The target is the gamma-glutamylcyclotransferase family protein from Saccharophagus degradans.

Target sequence: MLSHNNKDALMTTSQDKRKHYYFTWGTLKQGFPNHDANKEVLGDLIGKFTTVKPLSLIVPLASFCPNKGCRFVHRIGALTEKTLSQSAKLKGEVYLISEAGLAQLDKLENYDPKSTTNSYVRKTIDLANDATGEVINAYIYFINDAEKYEALLQVKQAEIVPEYTLDMARGKYKPCCEANSNHQGPHDELPFPTLPDKNYAI

Starting binder sequence: MLKRKIKIVIVDKNDGFYAVVLVNDDLVYIGKVDPDGKIYESYDEELLKKYFGDEVEEFLKSILEVVKEYLKRR

A model of the two together, with the target as the first chain:
Amino acid sequence: MLSHNNKDALMTTSQDKRKHYYFTWGTLKQGFPNHDANKEVLGDLIGKFTTVKPLSLIVPLASFCPNKGCRFVHRIGALTEKTLSQSAKLKGEVYLISEAGLAQLDKLENYDPKSTTNSYVRKTIDLANDATGEVINAYIYFINDAEKYEALLQVKQAEIVPEYTLDMARGKYKPCCEANSNHQGPHDELPFPTLPDKNYAI
Amino acid sequence: MLKRKIKIVIVDKNDGFYAVVLVNDDLVYIGKVDPDGKIYESYDEELLKKYFGDEVEEFLKSILEVVKEYLKRR
Repeated sequence: MLSHNNKDALMTTSQDKRKHYYFTWGTLKQGFPNHDANKEVLGDLIGKFTTVKPLSLIVPLASFCPNKGCRFVHRIGALTEKTLSQSAKLKGEVYLISEAGLAQLDKLENYDPKSTTNSYVRKTIDLANDATGEVINAYIYFINDAEKYEALLQVKQAEIVPEYTLDMARGKYKPCCEANSNHQGPHDELPFPTLPDKNYAI
Repeated sequence: MLKRKIKIVIVDKNDGFYAVVLVNDDLVYIGKVDPDGKIYESYDEELLKKYFGDEVEEFLKSILEVVKEYLKRR
């Protein structure tokens, strides 16, 4: 019987082996509702990190499904680069993600670099390791349009937080629009912004 | 009888406004209204049914009347 081990090794390219730092602050974190289902996408956990600069993680006090009034099982966070009066350094986790994992996250977040209508935009930021202080540069997703969440802040129906907590995740309830994954991205990263298909002229 | 404290808050923006509706401090509705009068609304159907039952459509229409009136005054 002939071995074929050498053929498999020859198929690997340098780009297929490339790894990146990826920062998650929401329900993809360890112990959070979406972590276990996405372990293969995330790759190896590097550790707990905090952003070097303050960011605005806006968390509404209530949950909406953006389509047909479905409820998510958690309060949906929206992370914006905009400097707001209550911006804070954001805590989260860094993973060593493969190119394939990153491509899968781009699909989940509805990010295409050639599009202007993305729900989220992938960028890089500087992060400090909580244990060592070492600074790294990592990928992160920002909401493309935070205007709806800013409006909720103005009417005191959202808050800016330095950490997305398990209480915010709740974890007990499936979306009322059937418990499938047709929504783009993890539930906590879905933007609040998809309006019902009702359009009115006044 | 269940008491329903309804609060409608307008948040002005340069290119229109948001209408935010609370019932007993629960967020039930948010709508973006463009300068040309188009409305992009999002609402919690389950929570609206809890508060309004068969009257949900009538309540949504009343929100639109408030939006129309505010748009006239802008």

All structures and binding outcomes described here come from computational prediction, and none has been measured.

The first round swaps binder Leu27 to Tyr. The leucine sits on the third strand and rests against target Phe64 and Leu152. The variant scores far below the parent sequence, the best design so far, and is dropped. The model cannot place it on the target with confidence. Probably the longer, polar-tipped ring does not fit the hydrophobic space that leucine fills.

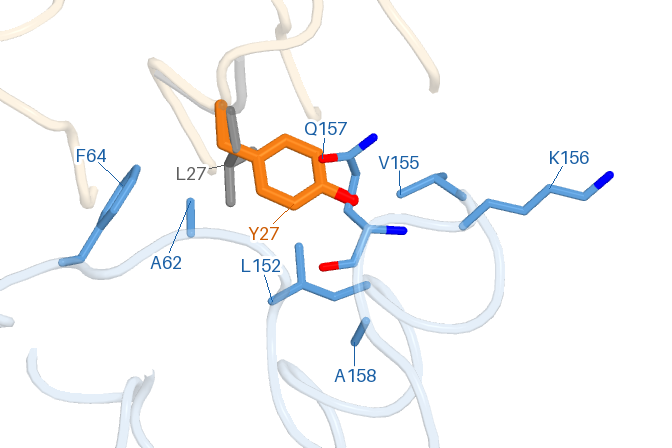
Binder Leu27 to Tyr near target Phe64, Leu152 and Gln157, with the old side chain in gray, the new one in orange and target residues in blue. Here and below, any dashes link polar atoms that lie close in one sampled model; the description keeps to bonds found in a majority of the models.

The second round pairs binder Tyr18 to Leu with Val33 to Leu. Tyr18, on the second strand, lies against Glu147, Lys148 and Ala151 of a target helix and hydrogen bonds to Glu147. Val33, on the third strand, only grazes target Ile202. The pair is predicted to diminish binding sharply and is set aside. No reliable bound structure emerges. Losing the tyrosine's broad ring and hydroxyl is a plausible cause, though the two swaps cannot be separated.

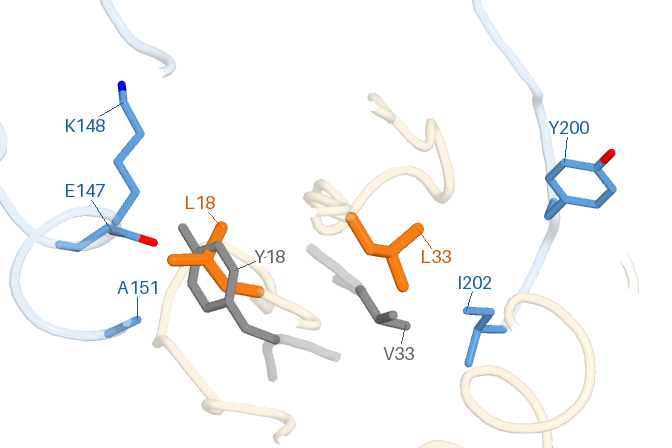
Binder Tyr18 to Leu and Val33 to Leu, with target Glu147, Lys148, Ala151, Tyr200 and Ile202.

Next come binder Ile39 to Glu and Glu46 to Arg. Ile39, on the fourth strand, meets target Tyr200 through both side-chain contact and backbone hydrogen bonding. Glu46, in the first helix, forms a salt bridge with target Arg71. The variant scores about level with the parent sequence, which stays in place. In a shifted pose, Glu39 has no lasting contact, while Arg46 hydrogen bonds to the backbone of target Lys172. Binder Lys13 gains salt bridges with target Glu147 and Glu150, and binder Lys32 loses its bridge to Glu147. Gains and losses may roughly cancel.

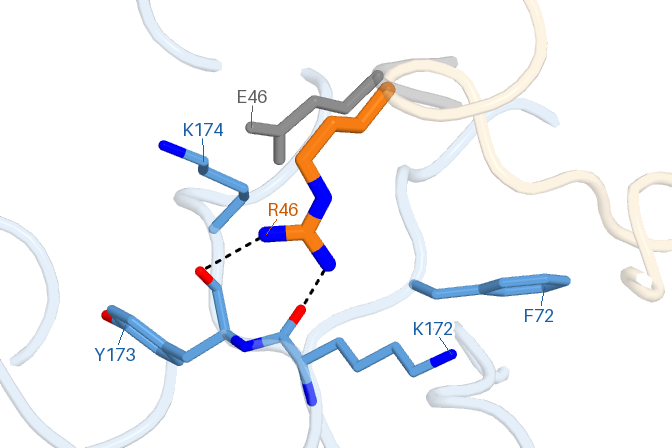
Binder Glu46 to Arg beside target Phe72, Lys172, Tyr173 and Lys174.

The fourth round changes binder Leu22 to Ala and Leu64 to Phe. Leu22, on the second strand, touches target Gln157, and Leu64, in the second helix, leans on target Tyr200. The combination is computed to be strongly unfavorable and is discarded. Its placement on the target is uncertain. Alanine may leave a gap, or phenylalanine may crowd the helix against its neighbors.

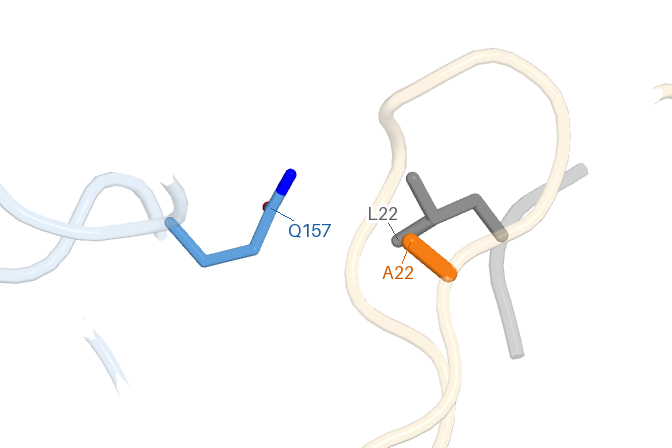
Binder Leu22 to Ala next to target Gln157.

In the fifth round, binder Asp26 goes to Glu on the third strand and Lys61 to Arg in the second helix. Neither original residue holds a steady contact with the target. Together the swaps are predicted to boost binding, and the variant becomes the parent sequence. The pose shifts, but both new residues keep their predecessors' charge and also stay clear of the target. Their contacts do not explain the gain.

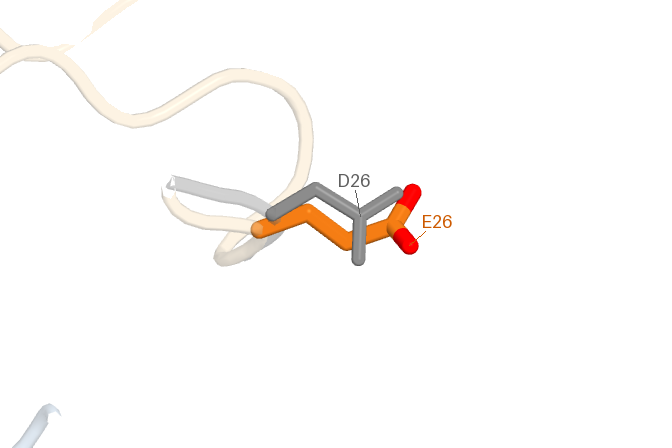
Binder Asp26 to Glu, with no target residue near enough to draw.

The sixth round takes binder Tyr18 to Arg and Leu27 to Ile. Here Tyr18 covers target Glu147, Lys148 and Ala151, hydrogen bonding to Glu147 and to the Lys148 backbone. Leu27 touches target Phe64, Leu152 and Gln157. This design falls far below the parent sequence and goes no further. The prediction gives no dependable binding arrangement. Arginine could in principle pair with Glu147, but it lacks the aromatic ring and brings positive charge near Lys148. Isoleucine branches closer to the backbone than leucine and may fit differently. Either could be responsible.

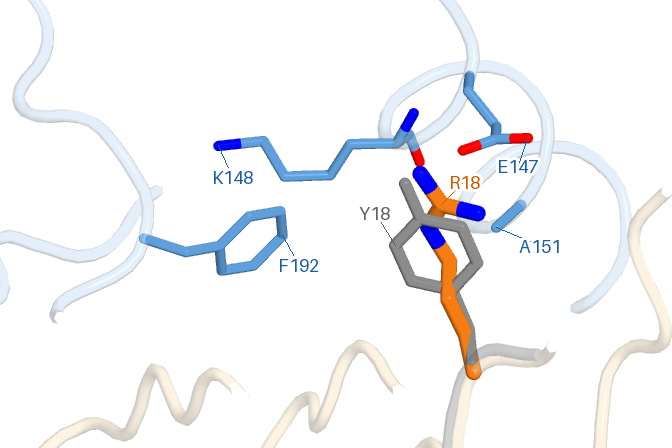
Binder Tyr18 to Arg among target Glu147, Lys148, Ala151 and Phe192.

Binder Leu22 to Tyr and Tyr40 to Phe make up the seventh round. Leu22 still rests on target Gln157, while Tyr40, on the fourth strand, has no consistent target partner. A steep drop in binding is predicted, so neither swap is kept. The model again settles on no trustworthy complex. A rigid ring may be too bulky at position 22, although the hydroxyl removed at position 40 could also matter, perhaps within the binder's own fold.

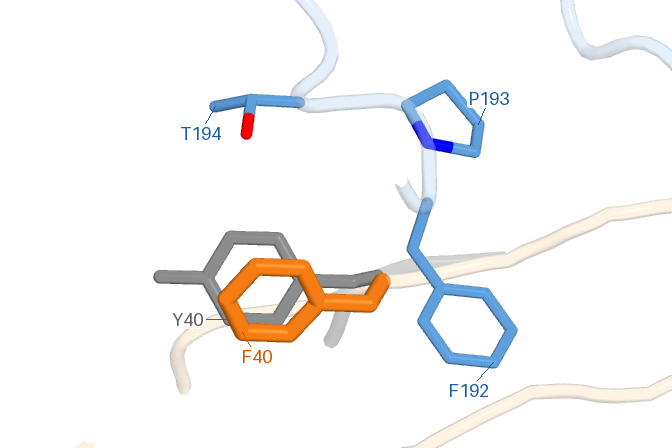
Binder Tyr40 to Phe near target Phe192, Pro193 and Thr194.

The eighth round makes a single swap, binder Asn14 to Lys, at a loop position that does not regularly touch the target. It is computed to be favorable and is carried into the parent sequence. Lys14 makes no steady contact either. The pose moves, and binder Lys32 loses its salt bridge with target Glu147, so that bridge appears dispensable. Extra positive charge may suit a loop lying near the acidic Glu147 and Glu150 of the target, but no direct contact confirms this.

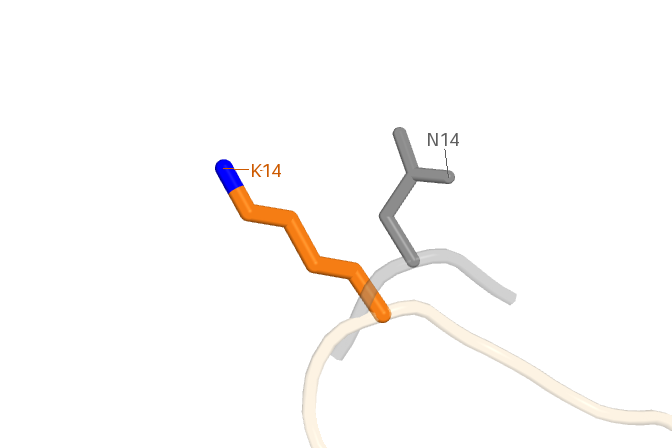
Binder Asn14 to Lys, with no target residue close enough to be shown.

The ninth round combines binder Tyr18 to Thr with Lys38 to Ile. Tyr18 now reaches target Phe192 as well as Glu147, Lys148 and Ala151, and hydrogen bonds to the Lys148 backbone. Lys38, on the fourth strand, has no stable target contact. The result scores well below the parent sequence, a large loss, and is rejected. Thr18 touches only target Ala151, and Ile38 finds no partner. The shifted pose brings binder Val20 against target Val155 and restores the bridge from binder Lys32 to target Glu147, without making up the loss. Threonine seems too small to span the tyrosine's patch. Leucine, arginine and threonine have each accompanied a large predicted drop here, which suggests the ring matters, though each came with a second swap.

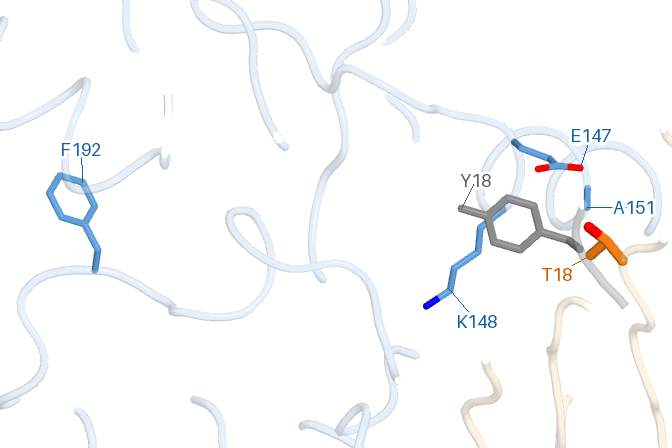
Binder Tyr18 to Thr facing target Glu147, Lys148, Ala151 and Phe192.

For the tenth round, binder Asp44 changes to Met and Glu58 to His. Asp44, in the loop before the first helix, touches target Phe64 and forms a salt bridge with target Arg71. Glu58, in the second helix, makes no regular contact. Predicted binding is greatly diminished, and the parent sequence stands. Met44 lies against target Phe64 and Phe72 but cannot form the salt bridge, and His58 stays off the target. As the pose shifts, binder Val20 meets target Val155, binder Glu45 leaves target Gly69, and binder Asp15 moves against target Glu147 and close to the like-charged Asp145. The new hydrophobic contacts probably do not repay the lost charge pair and added repulsion, though His58 may contribute.

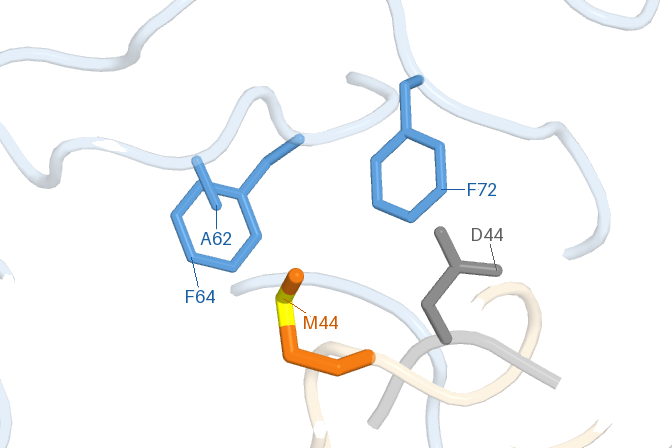
Binder Asp44 to Met alongside target Ala62, Phe64 and Phe72.

The eleventh round tries binder Leu27 to Ala alone, at the residue nestled among target Phe64, Leu152 and Gln157. The swap is computed to be highly unfavorable and is not retained. Ala27 touches Gln157 and makes a backbone hydrogen bond to it, but reaches neither Phe64 nor Leu152. The binder shifts, with its Val20 gaining target Val155, its Asp44 losing target Phe64 and Arg71, and its Glu45 losing target Gly69. Since the larger tyrosine and the smaller alanine each score far lower on their own, this site appears to need a hydrophobic side chain of about leucine's size.

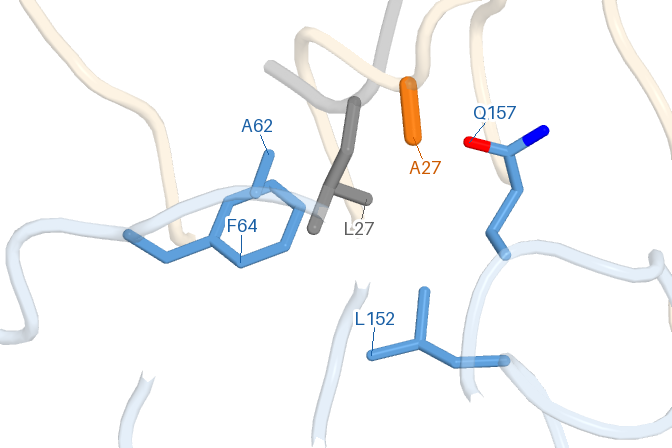
Binder Leu27 to Ala with target Ala62, Phe64, Leu152 and Gln157.

The twelfth round alters neighbors on the binder's third strand, Val28 to Phe and Tyr29 to Lys. Each just brushes target Phe64. The variant lands far below the parent sequence and is left behind. It yields no convincing docked structure. Such light contacts hardly explain the drop, but added bulk and a new charge might disturb the strand that presents binder Leu27 and Ile30.

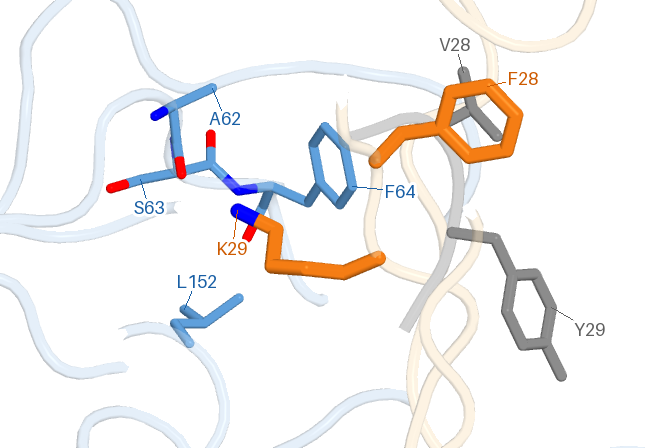
Binder Val28 to Phe and Tyr29 to Lys near target Ala62, Ser63, Phe64 and Leu152.

Binder Ile30 to Met follows in the thirteenth round. This third-strand isoleucine contacts target Phe64, Lys148 and Leu152. The swap is computed to be roughly neutral, so the parent sequence keeps isoleucine. Met30 holds on to Lys148 and Leu152 and trades Phe64 for target Phe192, while binder Leu27 loses touch with Leu152. The flexible chain seems to redistribute the hydrophobic contact without improving it.

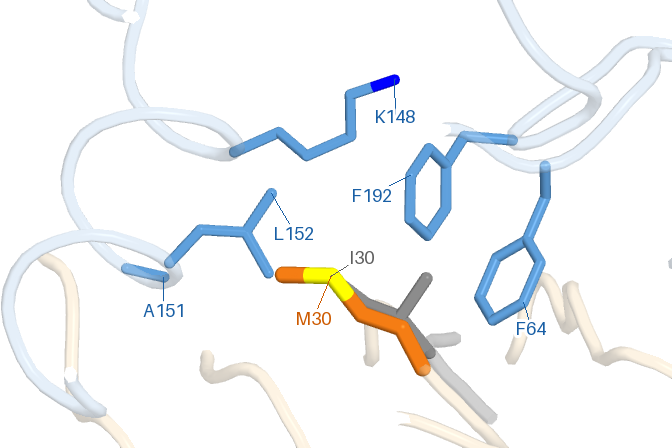
Binder Ile30 to Met surrounded by target Phe64, Lys148, Ala151, Leu152 and Phe192.

The fourteenth round joins binder Leu22 to Met with Glu46 to Leu. Leu22 sits against target Gln157, and Glu46 by now only skims target Gly69. The variant scores above the parent sequence and replaces it. Met22 keeps Gln157 and extends to target Val155, which binder Val20 also comes to touch. Leu46 remains in glancing contact with Gly69. Methionine may supply reach that alanine lacks without the rigid bulk of tyrosine. Still, Leu46 removes a negative charge and suits a helix, so the credit cannot be assigned to either swap alone.

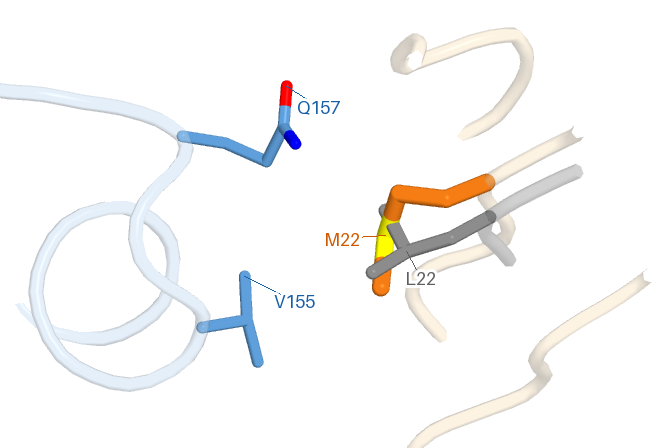
Binder Leu22 to Met beside target Val155 and Gln157.

The fifteenth round swaps binder Tyr29 to Trp and Ile39 to Val. Tyr29 lightly touches target Phe64, while Ile39 lies against target Tyr200 and pairs with its backbone. The pair is predicted to diminish binding and is not adopted. Trp29 has no steady contact, and Val39 touches target Tyr200 and Ile202 without the backbone hydrogen bond. Binder Glu41 gains a salt bridge with target Lys198, but binder Tyr43 loses its backbone bond to target Cys70. Looser backbone pairing along the fourth strand may be the cost. However, the Glu39 variant also lost the Tyr200 bond and scored level, so the Cys70 bond or Trp29 may matter more.

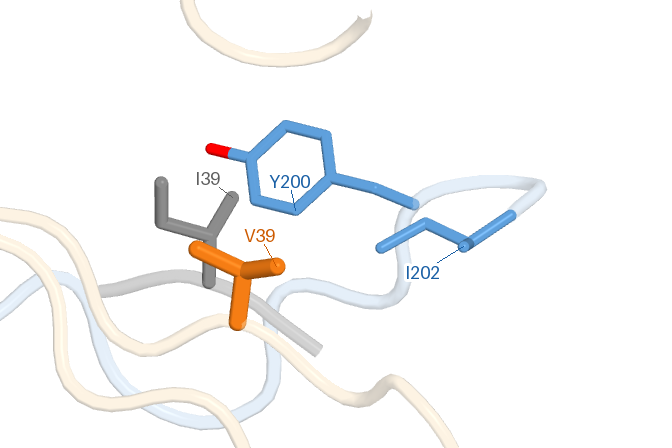
Binder Ile39 to Val next to target Tyr200 and Ile202.

The best design overall comes from the fourteenth round and scores far above the starting binder, with a confidently predicted interface. It carries Asn14 to Lys, Leu22 to Met, Asp26 to Glu, Glu46 to Leu and Lys61 to Arg.

Final binder sequence: MLKRKIKIVIVDKKDGFYAVVMVNDELVYIGKVDPDGKIYESYDELLLKKYFGDEVEEFLRSILEVVKEYLKRR

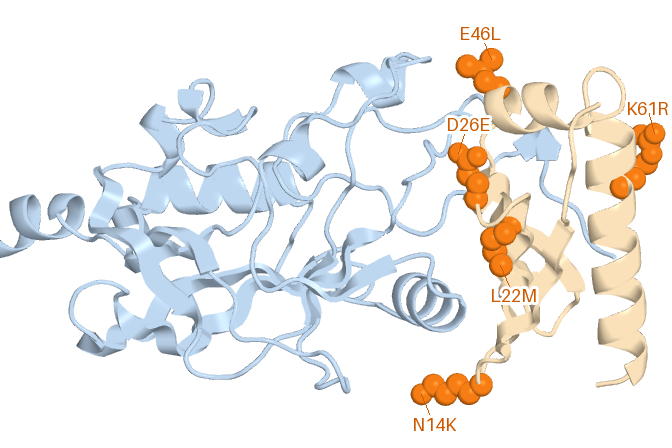
The whole final complex, with the target in pale blue, the binder in pale orange and the side chains that differ from the start as orange spheres.

For this target, the predictions favor a binder sheet that lays closely fitted, mostly hydrophobic side chains over target Phe64 and the helix running from Glu147 to Val155. The clearest preference is for leucine at binder position 27, among target Phe64, Leu152 and Gln157. Binder position 18 appears to want tyrosine, whose ring spans the target helix and reaches Phe192. Position 30 accepts isoleucine or methionine, and methionine at position 22 is part of the best combination, covering target Val155 and Gln157.

Around that core, the predictions favor keeping an acidic binder Asp44 opposite target Arg71, and lysine at binder position 14. The best model also has backbone hydrogen bonds from binder Gly37, Ile39, Tyr43 and Glu45 to target Ile202, Tyr200, Cys70 and Gly69, respectively. The binder's second helix covers target Tyr200 and Ile202 with Leu64, Val67, Lys68 and Leu71, though this patch is little tested.

The predictions argue against a much larger or smaller residue at binder position 27. On the weaker evidence of paired swaps, they also discourage removing the ring at 18, placing alanine or tyrosine at 22, losing the negative charge at 44, and remodeling positions 28 and 29.